Antibody variants against a heavy-metal-associated domain-containing protein from Streptosporangiaceae

Target: MITSTYVVQGMNCQHCVNSITETVGELSGVTGVLVDLPTGTMNVTSPSPVDADTIRQAVEEAGFQVA

Starting antibody Fv: VH: EVQLVQSGAEVKKPGSSVKVSCKASGYTFTDHAMHWVRQAPGQGLEWIGEIFPENLLTNYNQKFKDRATLTVDKSTSTAYMELSSLRSEDTAVYYCARPFQEEDYYGAMDIWGQGTLVTVSS VL: DIQMTQSPSSVSASVGDRVTITCKASQGIRKHLAWYQQKPGKSPKLLIYAASILQSGVPSRFSDSGSGTDFTLTISSLQPEDFATYFCQQSYNKSITFGGGTKVEIK

In silico complex, binder last:
């Protein structure tokens, strides 16, 4: 299992964490998503690397940006 | 019993500020966000913002960002909403509301305060 | 902001009728939708959340269907106590928004 780390800009609400976790968690190959709300740190777990642009697009769909 | 009890009705002049309180009981105050929603007479619901008491993070509707301030007092389990530079169109019933704690549904508000009427008139 | 367009704005129906209320989001919100009932002079009351889950104590005649952008609240057999205004709400992104409301009047 590989863990990839992203920083999501402007994380300030729990319902936003839920939306990002759901959207990123449904991407092919993703087995886990953990967001730390105070820091905006998102850890994505998968058996192999997930395309970074795919991750970015999922985060942008929820209304945020990857740093 | 989970309750949100709000401060009483207020009559204000244009240009002044109002601070509405919302006292929570029956649950762990720091486990849930607190939302503020208003309703002008005969109108729909308008979200003002939210605060998470544990870490004091706030998230505002951009319409209110420059005039609304959300705070909490953890020792009294009380949330506050202050709205400044009041105008006649700010006349509304102001609600505090608690969302679920559970991760999947935090934006749905299962407990509401009784509402506080704020009337702004010259 | 995600706009929530709710229709109809009002409906007049008889006890026992099936009533449907629709809510359309300006972009996909998955299942991050809630329905509220509000009676005159009262606070909103949560009926349904996650676009499908009935809040505890809410009668089974209330249901929801849909995901993405199009959602429907159904009251399968209208009762006198269902006279109220109904609102949808999305919580998908940072800004929470509500539909404009649907007033249900009992004939």
């Amino acid at each position: 299992m590989i863990t990839s780390t992203y920083v999501v800009q402007g994380m300030n609400c729990q319902h936003c964490v839920n939306s990002i976790t759901e959207t990123v968690g449904e991407l092919s190959g993703v087995t886990g998503v953990l967001v730390d709300l105070p820091t905006g740190t998102m850890n994505v777990t998968s058996p192999s690397p997930v395309d970074a642009d795919t991750i970015r697009q999922a985060v942008e769909e929820a209304g945020f940006q990857v740093a | 019993e989970v309750q949100l009890v709000q401060s009483g009705a207020e009559v204000k002049k244009p240009g002044s500020s109002v601070k509405v309180s919302c006292k929570a009981s029956g649950y762990t105050f720091t486990d849930h966000a607190m939302h503020w929603v208003r309703q002008a007479p005969g109108q729909g619901l308008e979200w003002i913002g939210e605060i998470f008491p544990e870490n004091l993070l706030t998230n505002y509707n951009q319409k209110f960002k420059d005039r609304a301030t959300l705070t909490v007092d953890k020792s009294t389990s009380t949330a506050y909403m202050e709205l400044s530079s009041l105008r006649s169109e700010d006349t509304a019933v102001y609600y505090c509301a608690r969302p679920f704690q559970e991760e999947d549904y935090y934006g749905a508000m299962d407990i509401w305060g009784q509402g506080t009427l704020v009337t702004v008139s010259s | 902001d995600i706009q929530m367009t709710q229709s109809p704005s009002s409906v007049s129906a008889s006890v026992g009728d099936r009533v449907t209320i629709t809510c359309k989001a300006s972009q996909g919100i998955r299942k991050h939708l809630a329905w509220y009932q509000q009676k005159p002079g009262k606070s909103p009351k949560l009926l349904i959340y996650a676009a499908s889950i009935l809040q505890s104590g809410v009668p089974s005649r209330f249901s929801d269907s849909g995901s993405g952008t199009d959602f429907t609240l159904t009251i399968s057999s209208l009762q006198p106590e269902d006279f109220a205004t109904y609102f949808c709400q999305q919580s998908y992104n940072k800004s929470i928004t509500f539909g404009g409301g649907t007033k249900v009047e009992i004939k």

The site spans the target's helical residues from Gln14 to Glu26, plus Leu37, Glu61 and Ala62, and loop residues Gly10, Asn12, Cys13, Gly63 and Phe64. Antibody residues are marked VH or VL and numbered sequentially along each chain; unmarked residues are the target's. All structures and binding effects here are computed, not measured. Each design is made from the best so far, called the parent.

What does VL p.Arg30Tyr/p.Lys94Gln do?

Prediction: The design is a poorer predicted binder. In the parent, VL Arg30 forms a salt bridge with Glu26, and VL Lys94 rests against Cys16 and Phe64. Losing positive charge beside an acidic helix may hurt, but the variant has no reliable pose to confirm this.

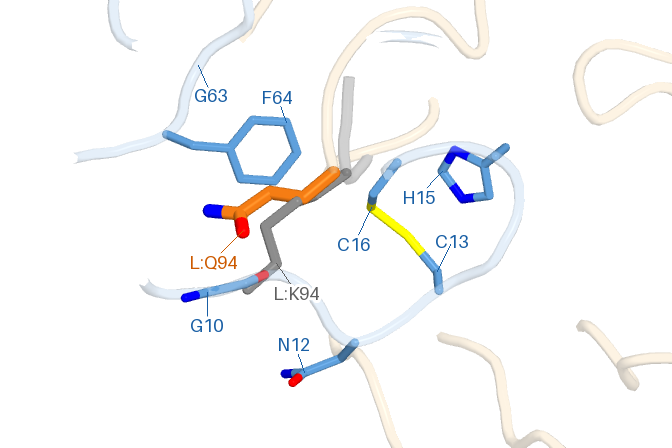
VL p.Lys94Gln near Cys16 and Phe64, with the old side chain gray, the new one orange and target residues blue. The close-ups each come from a single predicted structure, whose polar contacts are dashed; the text goes by what most predictions agree on, which may be fewer bonds.

How does VL p.His32Tyr/p.Lys94Leu fare?

Prediction: The predicted effect is strongly negative. VL His32 touches Ser19 and hydrogen-bonds to Glu22. The larger tyrosine may not fit that geometry, while leucine removes the reach and charge of VL Lys94. The new contacts are uncertain.

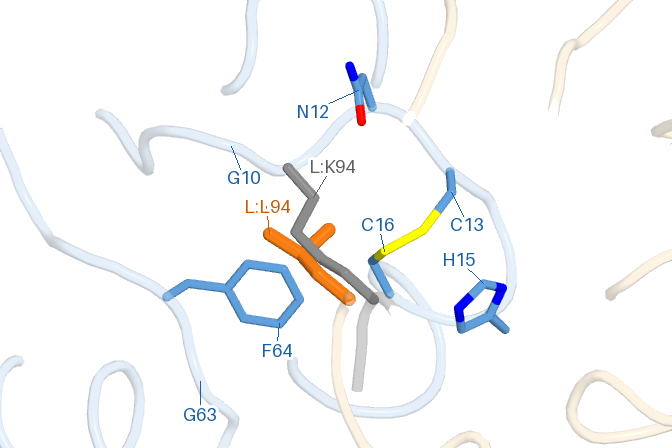
VL p.Lys94Leu beside Asn12, Cys16 and Phe64.

What follows from VH p.Tyr106Trp/VL p.Ser91Asp?

Prediction: This is a far poorer predicted binder, with no dependable pose. VH Tyr106 only grazes Asn18, and VL Ser91 brushes His15 and Ser19. Light contact need not mean spare room: a bigger ring or a partly buried carboxylate could be costly.

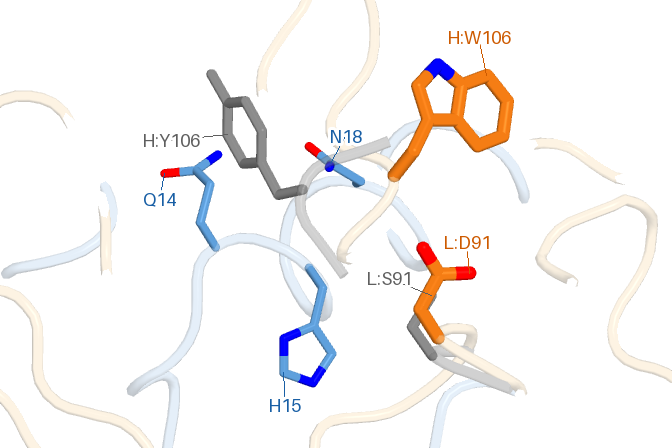
VH p.Tyr106Trp/VL p.Ser91Asp on the parent's pose, with Gln14, His15 and Asn18.

What about VH p.Tyr106His/VL p.Ile96Val?

Prediction: A much poorer predicted binder results. VL Ile96 packs against His15, and valine, a carbon shorter, may leave a gap. Histidine also shrinks the ring near Asn18. Neither replacement can be placed with confidence.

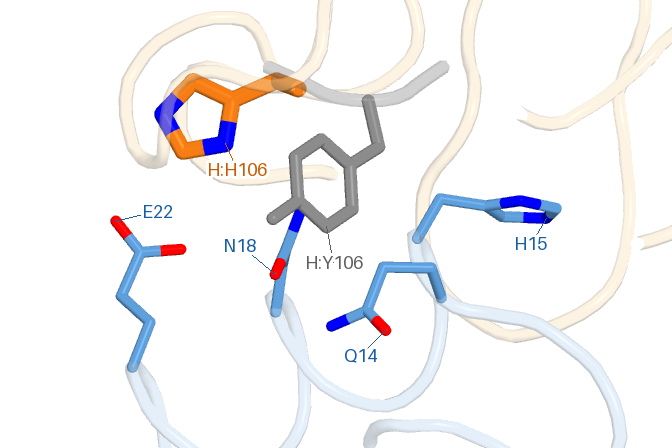
VH p.Tyr106His on the parent's pose, near Gln14, His15 and Asn18.

And VH p.Tyr106Thr/VL p.Ile96Val?

Prediction: Again the predicted effect is strongly negative, and the pose is unresolved. The shared valine suggests looser packing on His15, but both designs also lose VH Tyr106, so the cause remains open.

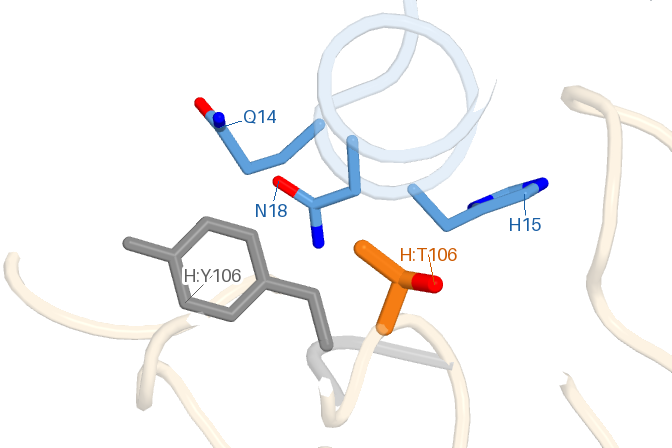
VH p.Tyr106Thr on the parent's pose, near Gln14, His15 and Asn18.

How does VL p.Arg30Phe/p.Tyr92Val compare?

Prediction: It is a far poorer predicted binder. VL Tyr92 lies against Ser19 and Ala62 and hydrogen-bonds to Thr23. Valine probably cannot cover that patch, and phenylalanine cannot replace the salt bridge from VL Arg30 to Glu26, though no trustworthy pose emerges.

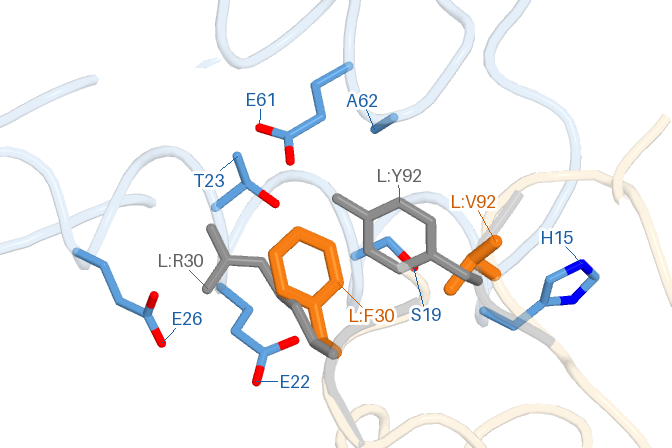
VL p.Arg30Phe/p.Tyr92Val on the parent's pose, with Ser19, Thr23, Glu26 and Ala62.

What happens with VL p.Tyr92Phe/p.Lys94Arg?

Prediction: The design is a better predicted binder and becomes the parent. VL Phe92 keeps the backbone hydrogen bond to Ser19 and gives up the bond to Thr23, instead packing against Thr23 and Glu61 as well as Ser19 and Ala62. This suggests the ring matters more than its hydroxyl. VL Arg94 retains Phe64 but loses Cys16, and VL Ser91 settles against His15. Neither mutation can be credited alone.

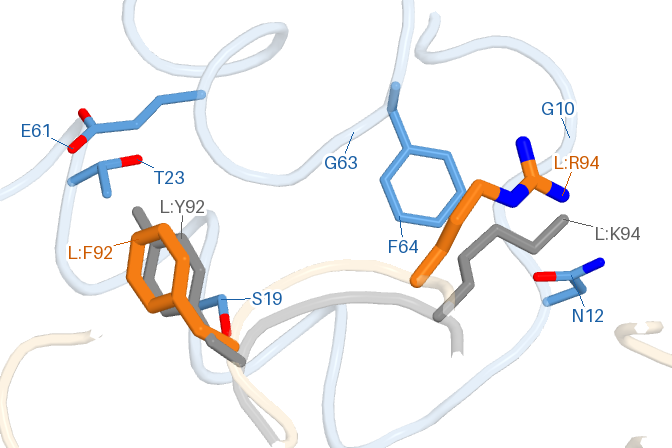
VL p.Tyr92Phe/p.Lys94Arg among Ser19, Thr23, Glu61 and Phe64.

What does VH p.Asp104Gln/VL p.Asn93Pro do?

Prediction: Its predicted effect is negative. Neither residue at VH 104 touches the target steadily. VL Pro93 keeps the packing on Ala62 and adds a backbone hydrogen bond to Ser19. Elsewhere, VL Arg30 gains a salt bridge with Glu22, while VL Gln27 loses its bond to the Glu61 backbone and VH Asn59 leaves Asn12. These mixed changes do not clearly explain the decline.

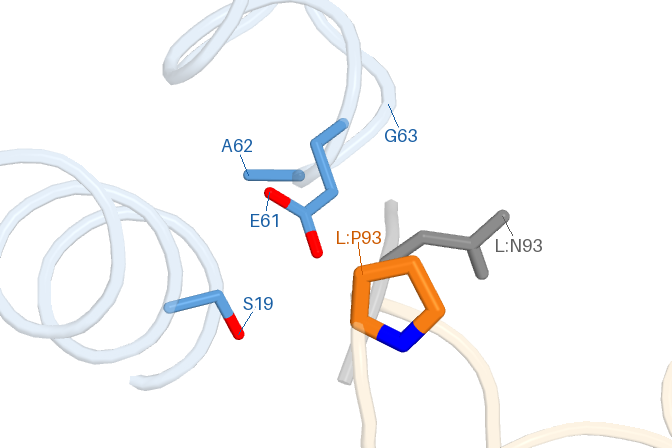
VL p.Asn93Pro beside Ser19, Glu61 and Ala62.

Where does VH p.Asn55Asp/VL p.Ile96His rank?

Prediction: It is a much poorer predicted binder, lacking a credible pose. VH Asn55 only skims Pro38, whereas VL Ile96 supports His15. A polar ring may be a poor substitute for that aliphatic support, although the added negative charge could also contribute.

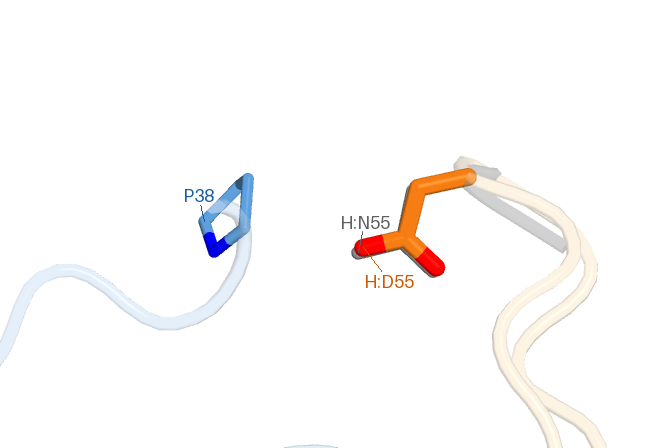
VH p.Asn55Asp on the parent's pose, beside Pro38.

What comes of VH p.Leu57Val/p.Asn59Gln?

Prediction: The predicted effect is large and negative. Both positions still touch Asn12, but VH Val57 no longer reaches Leu37. VL Gln27 loses its bond to the Glu61 backbone, while VL Arg94 gains one to the Gly63 backbone. The missing hydrophobic contact between the leucines is a plausible cause, though not an isolated one.

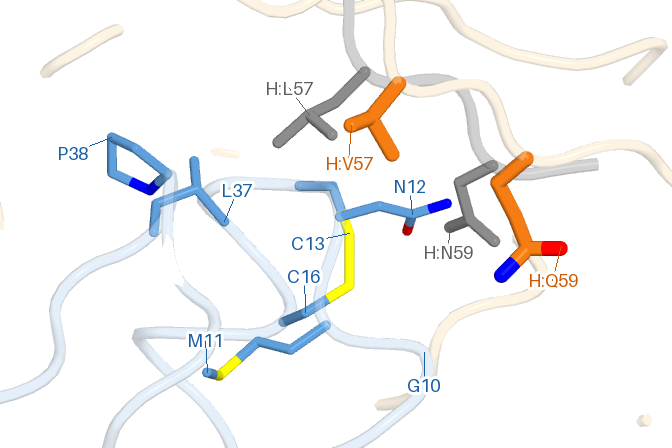
VH p.Leu57Val/p.Asn59Gln with Asn12, Cys13 and Leu37.

How does VH p.Glu50Val/VL p.Asn93Ile fare?

Prediction: This pair gives a far poorer predicted binder. Valine's side chain cannot make the hydrogen bond from VH Glu50 to His15, and branched isoleucine may crowd the spot where VL Asn93 meets Ala62. The modelled complex is too uncertain to check either idea.

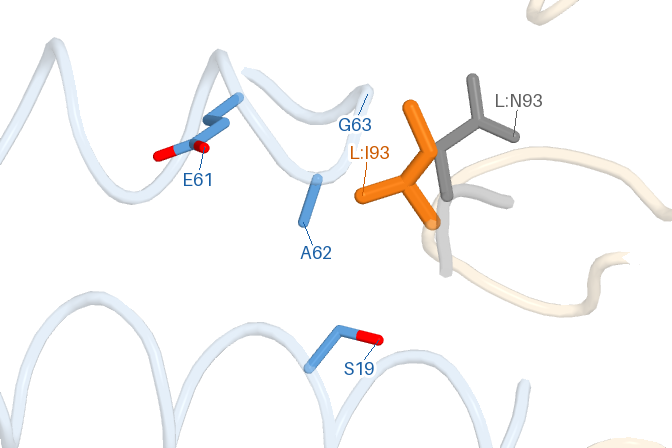
VL p.Asn93Ile on the parent's pose, near Ser19, Ala62 and Gly63.

What about VH p.Glu50Asn/VL p.Arg30Tyr?

Prediction: The predicted effect is strongly negative, with no settled pose. In this parent, VL Arg30 forms salt bridges with Glu26 and Glu61, which tyrosine cannot do. Asparagine, shorter than VH Glu50 and neutral, may also fail to hold His15.

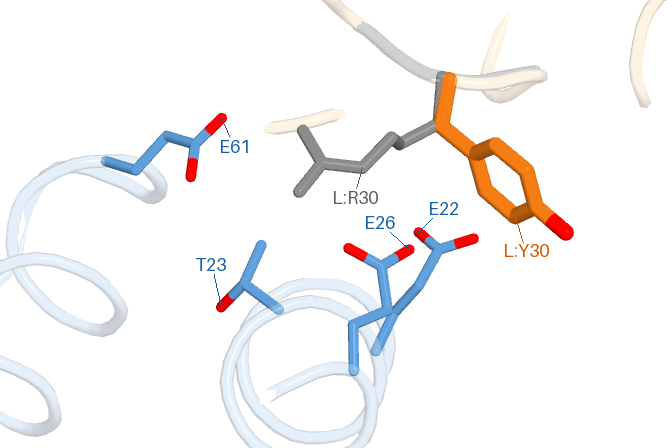
VL p.Arg30Tyr on the parent's pose, with Glu22, Glu26 and Glu61.

What follows from VH p.Pro99Glu/VL p.Arg94Lys?

Prediction: The predicted effect is positive, and both mutations carry forward. VH Pro99 has no lasting target contact, while glutamate there lightly touches Gln14 and His15. The restored VL Lys94 keeps Phe64, and its amine hydrogen-bonds to Asn12 and the Gly10 backbone. VH Tyr106 now packs against Gln14 and His15, perhaps because removing proline lets its loop adjust, although VL Gln27 releases Glu61. Either mutation could account for the gain.

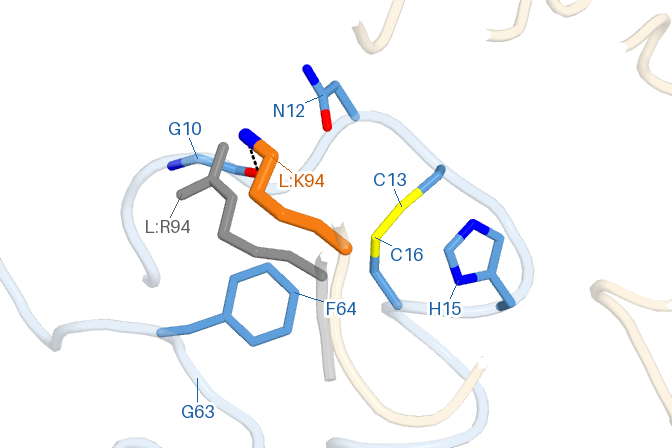
VL p.Arg94Lys among Gly10, Asn12 and Phe64.

How does VL p.His32Arg/p.Ile96Tyr compare?

Prediction: The design is a far poorer predicted binder. In the parent, VL His32 touches Asn18 and hydrogen-bonds to Glu22, and VL Ile96 sits against His15. Both replacements are larger, so crowding may outweigh any attraction between arginine and Glu22. Their contacts cannot be assigned reliably.

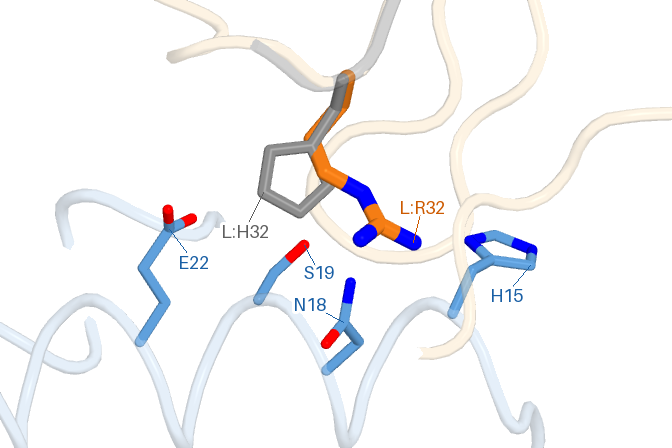
VL p.His32Arg on the parent's pose, near Asn18, Ser19 and Glu22.

What happens with VH p.Phe52Asp/VL p.Asn93Gly?

Prediction: A better predicted binder results, and it replaces the parent. VH Phe52 only grazes Gln14, and aspartate makes no steady contact. VL Gly93 loses the asparagine's backbone hydrogen bond to His15 and merely brushes His15 and Ala62. These local changes do not explain the gain, which may be indirect: VH Glu50 now packs against Cys13 and His15, and VL Gln27 regains the Glu61 backbone. However, VH Asn59 and VL Ser91 lose their packing on Asn12 and His15, respectively.

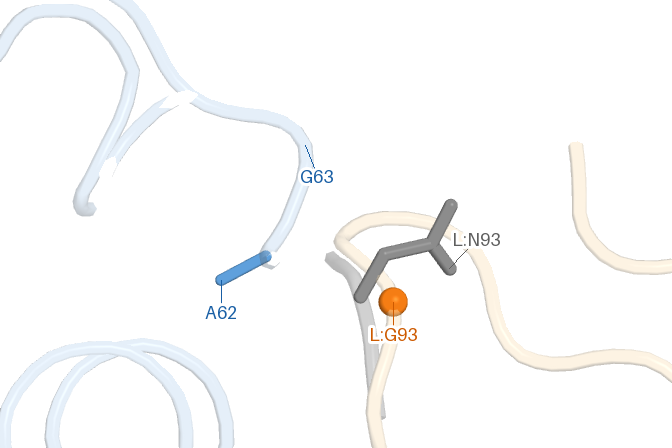
VL p.Asn93Gly beside Ala62 and Gly63.

This design is the best overall and a far better predicted binder than the start. It carries VH p.Phe52Asp/p.Pro99Glu and VL p.Tyr92Phe/p.Asn93Gly, and its interface is modelled with confidence.

Final antibody Fv: VH: EVQLVQSGAEVKKPGSSVKVSCKASGYTFTDHAMHWVRQAPGQGLEWIGEIDPENLLTNYNQKFKDRATLTVDKSTSTAYMELSSLRSEDTAVYYCAREFQEEDYYGAMDIWGQGTLVTVSS VL: DIQMTQSPSSVSASVGDRVTITCKASQGIRKHLAWYQQKPGKSPKLLIYAASILQSGVPSRFSDSGSGTDFTLTISSLQPEDFATYFCQQSFGKSITFGGGTKVEIK

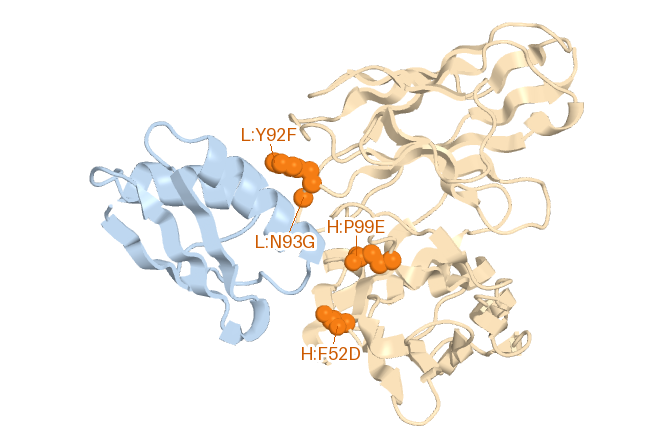
The final complex, with the target pale blue, the antibody pale orange and side chains that differ from the start as orange spheres.

The predictions favor a binder that surrounds His15 with a hydrogen-bonding glutamate at VH 50, an aliphatic isoleucine at VL 96 and a tyrosine at VH 106. Along the acidic face, they favor VL Arg30 for Glu26 and Glu61, and the compact VL His32 for Glu22. An aromatic ring at VL 92 covers Ser19, Thr23 and Ala62 without needing a hydroxyl, a long basic side chain at VL 94 lies against Phe64, and VH Leu57 reaches Leu37. Backbone hydrogen bonds to Asn12, His15, Asn18 and Ser19 add to these contacts, while VH 52, VH 99 and VL 93 allow some change.

The predictions disfavor neutralizing VH 50, VL 30 or VL 94, shortening VH 57 or VL 92 to valine, enlarging VL 32, and replacing VL Ile96 or VH Tyr106. Because the mutations always come in pairs, each preference at a single position remains an inference.